# Nanobody design against an EF-Tu-like domain from Virgisporangium

The target is a translation elongation factor EF-Tu-like domain-containing protein from Virgisporangium; the sequence used may be one domain of a longer protein. EF-Tu proteins deliver aminoacyl-tRNA to the ribosome.

Target sequence: MRGDHAAIVVGVGLFKRRSQELFSIPEPAAPQSAGFRLVVSDVFVIAQRGTVVTGTVEAGVLAMGARVTIERAGRPPLTAEVAAIEMVRRTVRSAAAGDSIGLLFKGLARGEVTAGDVVRT

The site lies mainly on β-strands. One stretch runs from V39 to I46, with R49, V52 and T54 close by; E86 to V88, S100 to G102 and the A115–G116 edge complete it. Much of this surface is apolar, with F44, I46, V52, V88 and I101 offering greasy contact. D42 and E86 add negative charge, and R49 adds positive charge.

The binder is a nanobody, a single antibody domain that usually binds through three loops, CDR1 to CDR3. Residues are numbered sequentially along each chain, not by an antibody numbering scheme.

Starting design: QVQLQESGGGLVQAGGSLRLSCAASGSIDNDYTVGWYRQAPGKLRELVAAIQGPDMKLYADSVKGRFTISRDNAKNTVYLQMNSLKAEDTAVYYCNARRYRRGTLTEYWGQGTQVTVSS

Predicted structure:
């Protein structure tokens, strides 16, 4: 009984995840993204991998796994999840203002994003 | 207007190498993203490699470690070094250059060069 009541490790770590997922806590803390803005420079569809959207970060910070809004001229905004962040010669877990990056999206079809669209949070 | 001309294609044995060149008739500066695409009969055109700015490079998973894209801005030329070629690399290879500036997308395509890899 005493050790079970001190299941704090599971409760704390899992509580944070469980509270965020089960008790209406917003998106898990792993996606640390606020004020992010990137204007799309180019879009690449890579067979069996997904769509890579490239640009230079104008503002804010974006983490892998974040959900973003993609603003599109004359079309409804999209919501998509960032599956990977590519930088010069490496994959990173986050990107910040001034970085030139590629964002991998798994669920975007060809033509859903074009140069000039805005990726933001 | 910029015109793109591919060269360096041909017939090569499996395991061999080719170097493709994409020469531009006008200035292709670092604002342009230059890419190599390929299309095999009956298949959709697919990205092979791209270079954005001076050093951001992307590769299809099927060619990583075998192909290298590089850019020589002084010569207005982009290269694709293709090593360890396989039969499945057989396709027409197209050069593409794109730039987004002030709300305008500018895009050029070459006419393509055939690469045939024999076993």
């Amino acid at each position: 009984m005493r050790g079970d009541h001190a299941a704090i490790v599971v409760g704390v770590g899992l509580f944070k995840r469980r509270s965020q997922e089960l008790f209406s806590i917003p998106e898990p803390a792993a996606p640390q993204s606020a004020g992010f803005r990137l204007v799309v420079s180019d879009v690449f569809v890579i067979a069996q991998r997904g769509t890579v959207v490239t640009g230079t970060v104008e503002a804010g910070v974006l983490a892998m796994g974040a959900r973003v809004t993609i603003e599109r001229a004359g079309r409804p905004p999209l919501t998509a999840e960032v599956a990977a962040i590519e930088m010069v010669r490496r994959t990173v877990r986050s990107a910040a203002a001034g970085d030139s990056i590629g964002l991998l999206f798994k669920g975007l079809a060809r033509g859903e994003v074009t140069a000039g669209d805005v990726v933001r949070t | 207007q910029v015109q793109l001309q591919e060269s360096g294609g041909g017939l090569v044995q499996a395991g061999g190498s080719l170097r493709l060149s994409c020469a531009a008739s006008g200035s292709i500066d670092n604002d342009y993203t230059v890419g190599w695409y390929r299309q095999a009969p009956g298949k959709l055109r697919e990205l092979v490699a791209a270079i954005q700015g001076p050093d951001m490079k992307l590769y299809a998973d099927s060619v990583k470690g075998r192909f290298t894209i590089s850019r020589d801005n002084a010569k207005n030329t982009v290269y694709l070094q293709m090593n360890s070629l396989k039969a499945e690399d057989t396709a027409v290879y197209y050069c593409n250059a794109r730039r987004y500036r002030r709300g305008t997308l500018t895009e050029y395509w070459g006419q393509g060069t055939q690469v045939t890899v024999s076993s």

Structures and outcomes here are all computed: a model's judgment of the predicted interface, not a laboratory assay, ranked each variant. The model could not place the starting design on the target with confidence. Each variant below was built on the best design so far and compared with it.

## 1. Q52L/M56I

Both substitutions fell in CDR2 of the starting design. Q52 is polar and M56 is long and flexible; both became branched, purely hydrocarbon side chains. With no reliable pose, neither old residue could be assigned a target contact.

The variant ranked lower, and the starting design was kept. The new residues had no dependable placement either, so the contacts do not explain the drop.

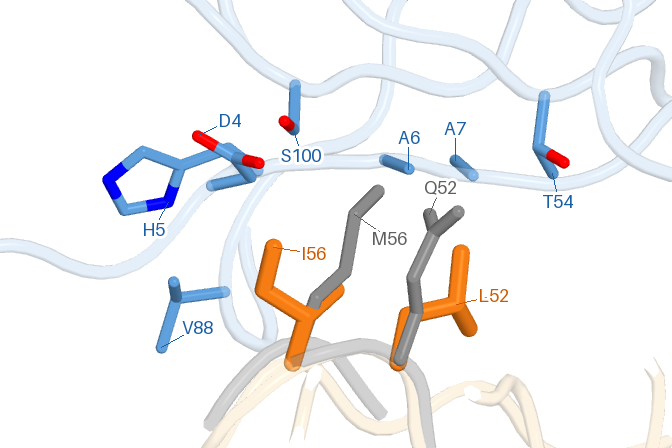
Close-up of Q52L/M56I, with the old side chains in gray, the new ones in orange and target residues including T54, V88 and S100 in blue. Here and below, any dashes link polar atoms that lie close in one sampled model; the text goes by what most predictions agree on, which may be fewer bonds.

## 2. L58S/Y100S

L58 sits late in CDR2 and Y100 in CDR3. Serine replaced both, exchanging an apolar side chain and an aromatic one for a small hydroxyl. The starting design still gave no trustworthy contacts for either position.

This pair was computed to be unfavorable, and the starting design stayed in place. No confident pose emerged. Losing two large side chains may have left less to bury, but that is only an inference.

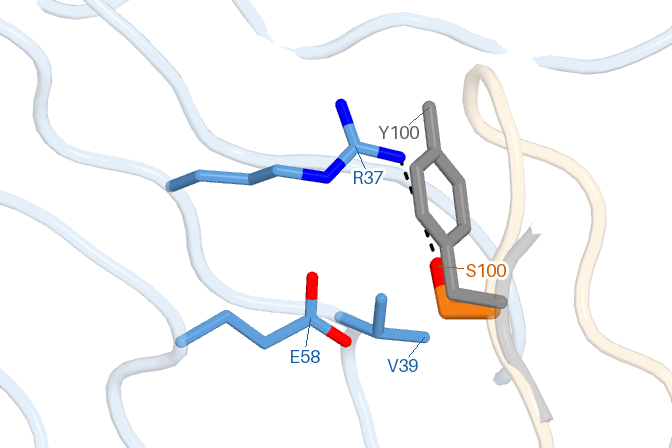
Close-up of L58S/Y100S at position 100, with target residues R37, V39 and E58.

## 3. Q52Y/P54G

Two CDR2 residues changed: Q52 became a large aromatic, and P54, a rigid residue, became glycine, the most flexible one. What the old residues touched was unknown for want of a confident pose.

The variant ranked far higher and became the best design so far, carrying Y52 and G54 forward. In its model, Y52 lay against the target's F44, T54 and G102, while G54 had no steady target contact. Tyrosine's broad ring plausibly suits this partly apolar patch, but the two substitutions were not separated, so a loop effect from G54 remains possible.

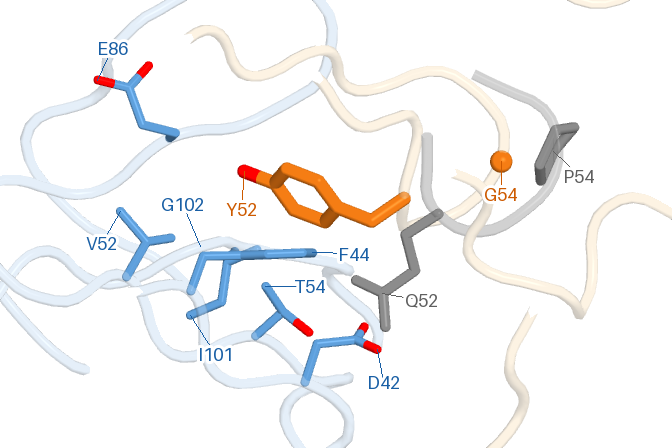
Close-up of Q52Y/P54G, with target residues including F44, T54 and G102.

## 4. M56I

Now M56 could be seen at work: from CDR2 it contacted the target's M87, V88, S100 and I101. Isoleucine is also apolar, but shorter and branched.

On its own, this substitution was computed to be strongly unfavorable, so M56 stayed. The model lost its confident pose, leaving no new contacts to compare. One possibility is that the stiffer side chain fitted this version of the loop less well.

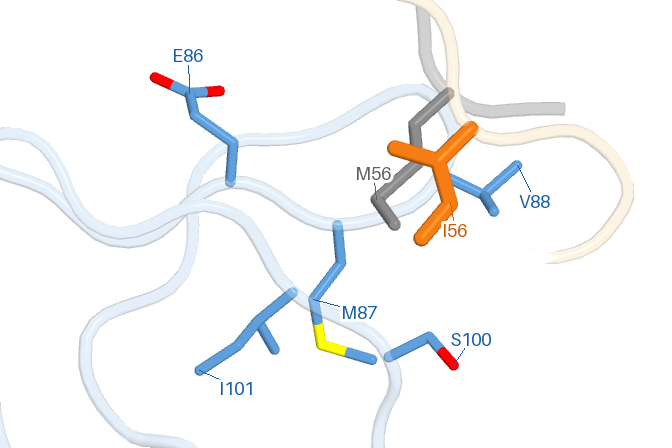
Close-up of M56I, with target residues E86, M87, V88, S100 and I101.

## 5. L105T

L105 lies late in CDR3 and had no steady contact with the target. Threonine made it smaller and more polar.

The variant ranked lower, and L105 was retained. T105 made only a marginal contact with the target's A115. Elsewhere, binder D55 gained a salt bridge with target R89, while binder R98 lost a hydrogen bond to the backbone of target S41. These mixed changes do not clearly account for the result.

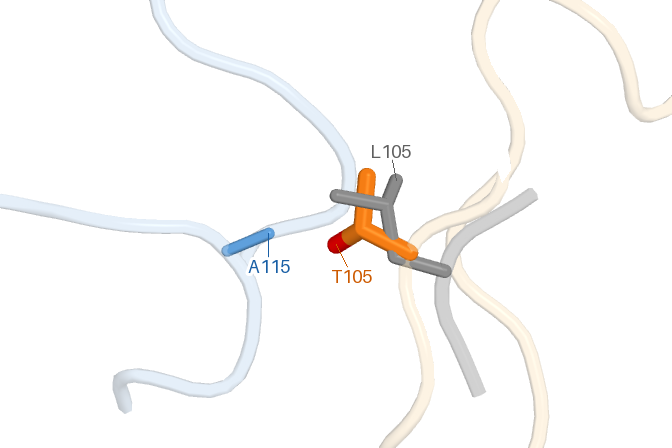
Close-up of L105T, with target residue A115.

## 6. Y52T/M56W

Both substitutions were in CDR2. Y52 covered target residues F44, T54 and G102; M56 reached M87, V88, S100 and I101. Threonine shrank the first side chain, while tryptophan enlarged the second.

The pair ranked far lower, leaving the best design so far unchanged. T52 had no steady contact. W56 spread across V52, T54, E86, M87, V88 and G102 and hydrogen-bonded to the backbone of M87, yet R98 lost its bond to the S41 backbone. The bulky indole's added contacts evidently did not compensate for the other changes, though the pair cannot be untangled.

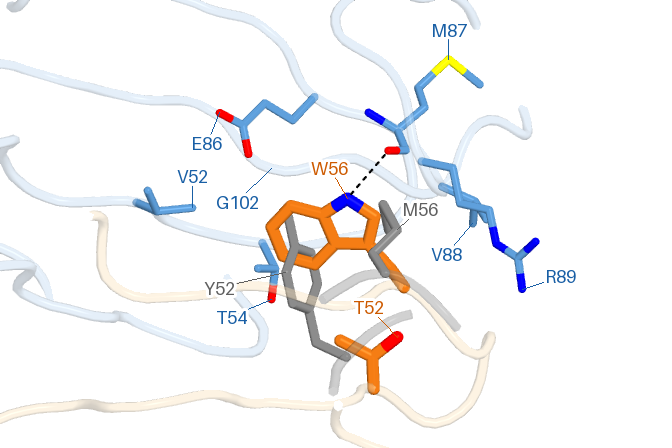
Close-up of Y52T/M56W, with target residues including V52, T54, E86, M87 and V88.

## 7. Y52P/M56I/L58F

This variant changed three CDR2 contact residues. Y52 met F44, T54 and G102; M56 met M87, V88, S100 and I101; L58 rested on F44, I46 and V52. Their replacements were a rigid proline, a branched isoleucine and a larger aromatic phenylalanine.

The combination was computed to be far less favorable and was not carried forward. No confident pose remained. Proline removes tyrosine's ring and restricts the backbone, a plausible handicap, but the trial cannot apportion blame.

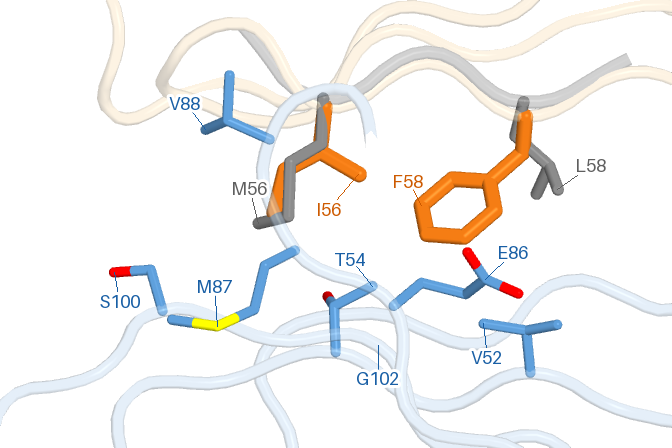
Close-up of Y52P/M56I/L58F at positions 56 and 58, with target residues including V52, M87, V88 and S100.

## 8. T33Y/Y52F/Y100S

One residue changed in each loop. T33, in CDR1, hydrogen-bonded to target D42 and also touched F44. Y52 covered F44, T54 and G102, and Y100 contacted S41, A115 and G116. The substitutions enlarged position 33, removed the hydroxyl at 52 and stripped the aromatic ring from 100.

The variant ranked far below the best design so far, which was kept. Its pose was not reliable. Crowding at 33 and lost surface at 100 are both reasonable suspects, but neither was isolated, nor was the hydroxyl at 52.

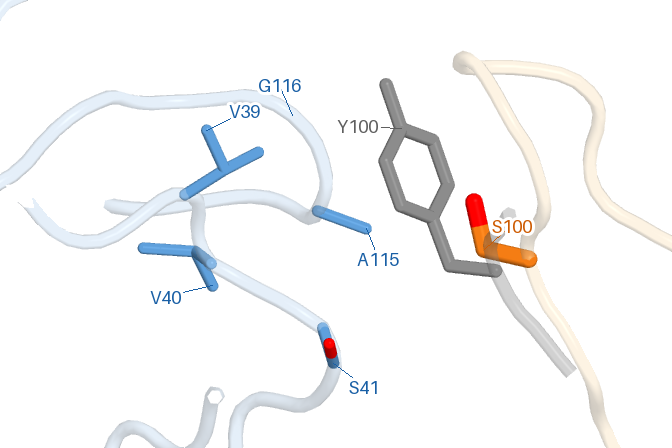
Close-up of T33Y/Y52F/Y100S at position 100, with the variant laid onto the earlier pose and target residues S41, A115 and G116 among those drawn.

## 9. Y100H

Here Y100 changed alone. From CDR3 it touched the target's S41, A115 and G116. Histidine keeps an aromatic ring, but a smaller and more polar one.

The substitution was computed to be strongly unfavorable, and Y100 remained. H100 kept only A115. Binder Y52 also lost its contact with F44, and R98 its hydrogen bond to the S41 backbone. The smaller ring probably filled this edge less completely.

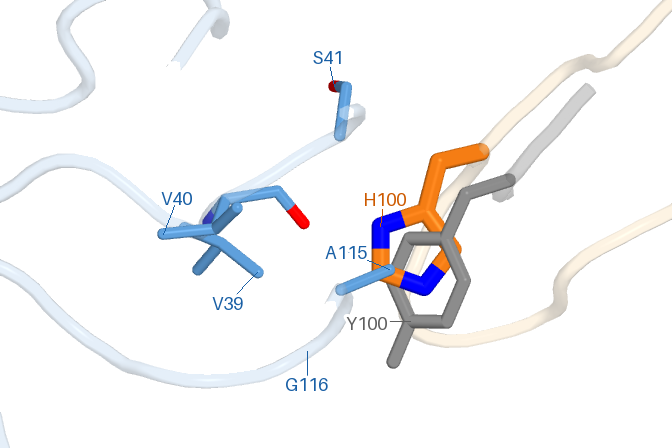
Close-up of Y100H, with target residues including S41, A115 and G116.

## 10. Y52D/L58E

In CDR2, Y52 lay on F44, T54 and G102, and L58 on F44, I46 and V52. Both became acids, placing negative charge beside a largely apolar part of the target.

This variant ranked far lower, so Y52 and L58 were kept. No confident pose survived. Charged carboxylates are costly to bury against greasy side chains, a likely reason here, although the two effects were not separated.

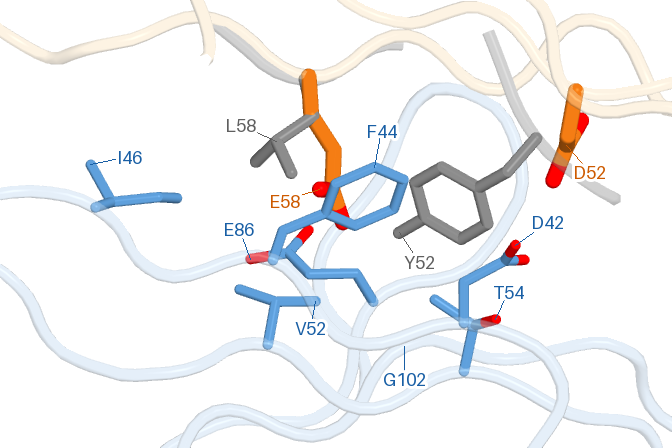
Close-up of Y52D/L58E, with the variant laid onto the earlier pose and target residues including F44, I46, V52 and T54.

## 11. T33S

T33 in CDR1 hydrogen-bonded to the target's D42 and contacted F44. Serine keeps the hydroxyl but drops a methyl group.

The variant ranked higher and became the best design so far, carrying S33 forward. S33 preserved the hydrogen bond and both contacts, even though R98 lost its bond to the S41 backbone. The smaller side chain may simply fit more easily; the listed contacts alone do not show why it gained.

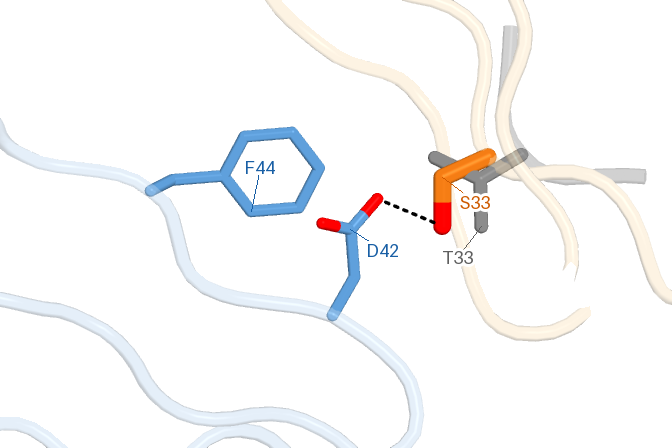
Close-up of T33S, with target residues D42 and F44.

## 12. D31K

D31, also in CDR1, had no steady target contact. Lysine reversed its charge and lengthened the side chain.

The ranking was essentially unchanged, and D31 was kept. K31 also made no steady contact, consistent with a position outside the working interface.

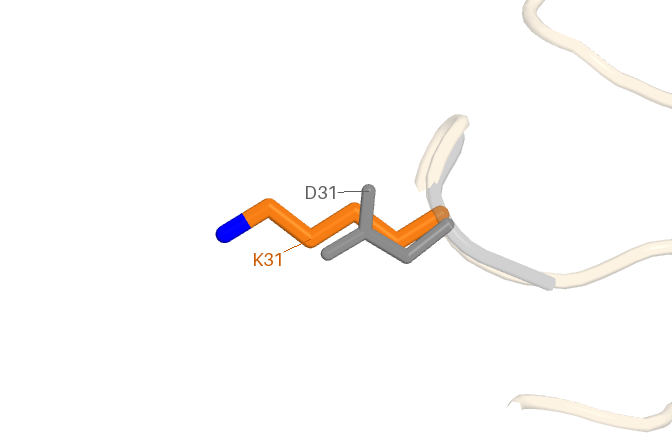
Close-up of D31K, where no target residue is close enough to be drawn.

## 13. Y52L/M56I/R98E

Y52 covered F44, T54 and G102; M56 reached M87, V88, S100 and I101. In CDR3, R98 formed a salt bridge with the target's D42 and hydrogen-bonded to the backbone of V43. The substitutions replaced the tyrosine ring with leucine, the methionine with isoleucine and the positive charge with a negative one.

The variant was computed to be far less favorable, and all three original residues were retained. No confident pose resulted. An acid facing D42 would be expected to repel it, but the other two changes may also have contributed.

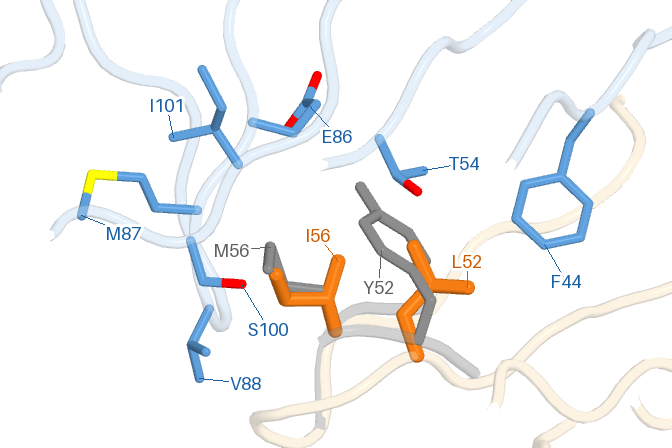
Close-up of Y52L/M56I/R98E at positions 52 and 56, with the variant laid onto the earlier pose and target residues including F44, T54, M87 and V88.

## 14. M56I/R101V

M56 again contacted M87, V88, S100 and I101. R101, in CDR3, had no steady target contact; valine removed its charge and much of its length.

The pair ranked far lower and was not carried forward. The binder adopted a different pose, in which I56 met the target's R110 and G111 while V101 still touched nothing steadily. The usual contacts at 56 were gone, but what caused the shift is unclear.

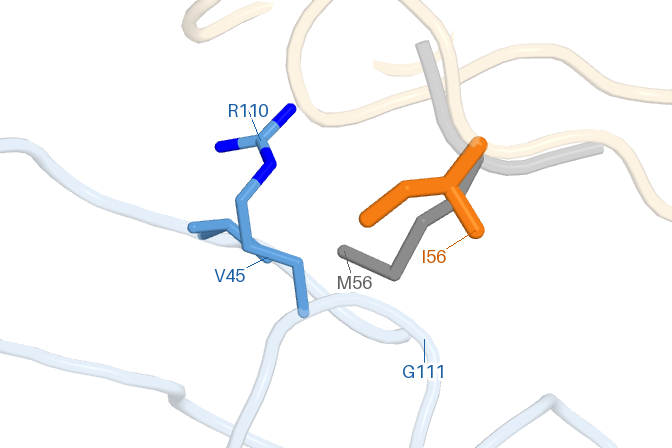
Close-up of M56I/R101V at position 56, with the old binder laid onto the new pose and target residues V45, R110 and G111.

## 15. M56N/Y59T

M56 held the same four target residues, while Y59, at the end of CDR2, made only a slight contact with I46. Asparagine brought a polar amide to 56; threonine shortened 59.

The variant ranked far below the best design so far, which stayed unchanged. N56 kept M87 and V88 and hydrogen-bonded to the backbones of V88 and S100. Y52 gained contact with I101 and a hydrogen bond to the G102 backbone. These polar gains apparently did not offset the loss of methionine's apolar bulk, though Y59T may have contributed.

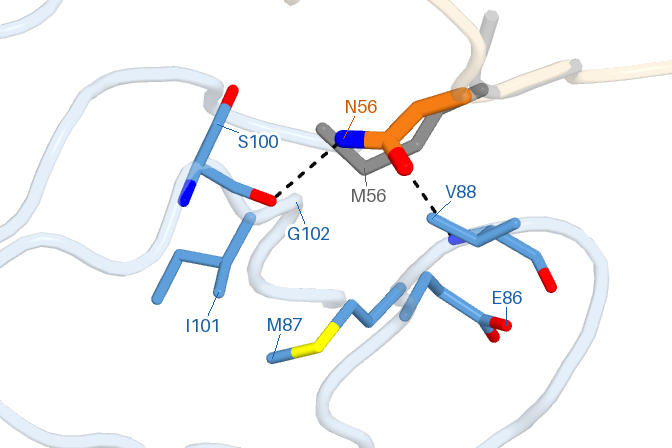
Close-up of M56N/Y59T at position 56, with target residues including M87, V88, S100 and I101.

## 16. M56I/K57T/L105T

M56 touched M87, V88, S100 and I101; its neighbor K57 had no steady contact; L105 made a faint one with A115. Isoleucine shortened and branched 56, while threonine removed the charge at 57 and the apolar side chain at 105.

Together they ranked higher, and I56, T57 and T105 were carried forward. I56 contacted E86, M87, V88 and I101, T57 touched nothing steadily, and T105 still only grazed A115. M56I and L105T had each been unfavorable alone before T33S, so the benefit appears to depend on context. The contacts do not reveal which change mattered most.

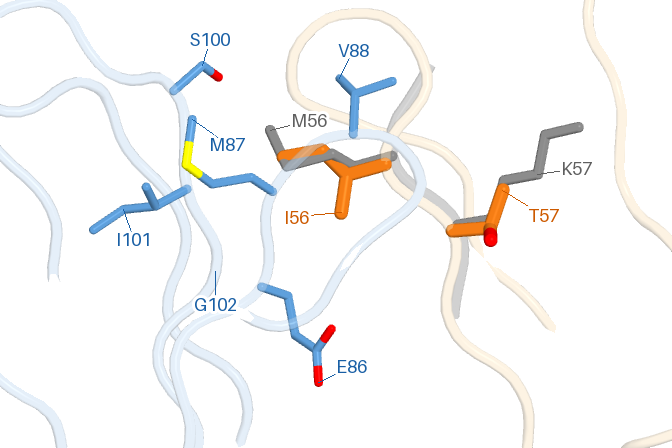
Close-up of M56I/K57T/L105T at positions 56 and 57, with target residues including E86, M87, V88 and I101.

## The final design

The last variant was the overall best. It differs from the start by T33S, Q52Y, P54G, M56I, K57T and L105T, ranked far higher, and has a confident predicted interface. Whether it binds is unknown.

Final design: QVQLQESGGGLVQAGGSLRLSCAASGSIDNDYSVGWYRQAPGKLRELVAAIYGGDITLYADSVKGRFTISRDNAKNTVYLQMNSLKAEDTAVYYCNARRYRRGTTTEYWGQGTQVTVSS

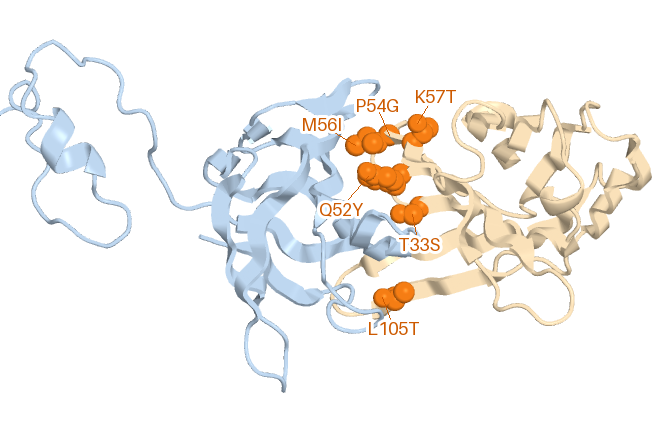
The whole final complex, with the target in pale blue, the binder in pale orange and the side chains that differ from the start as orange spheres.

## What this target wants from a binder

The predictions favor a mostly apolar CDR2 surface, flanked by polar and charged contacts from CDR1 and CDR3. At 52, they favor tyrosine against F44, T54 and G102. Its replacements by threonine, proline, phenylalanine, aspartate and leucine all ranked far lower, but always alongside other substitutions. At 58, leucine suits F44, I46 and V52; serine, phenylalanine and glutamate fared worse, again only in combinations.

Position 56 needs an apolar side chain near M87, V88 and I101. Methionine and isoleucine can both serve, but isoleucine depends on its surroundings and should be tested in context. Tryptophan and asparagine were unfavorable in their pairings, despite making hydrogen bonds.

At 33, a small hydroxyl residue suits D42, with serine favored over threonine. At 98, arginine matches D42's charge; glutamate appeared only in a triple change that ranked far lower. At 100, tyrosine has the clearest support, because histidine alone was strongly unfavorable.

The predictions advise against acids facing F44, I46 and V52, or an acid opposite D42. Position 31 looks tolerant, while 57 and 105 offer few contacts to guide a choice. Binder L47 and A50 also touch F44 but were never varied. Nor was K64, whose positive charge lies close to R49 and is a reasonable place to look next.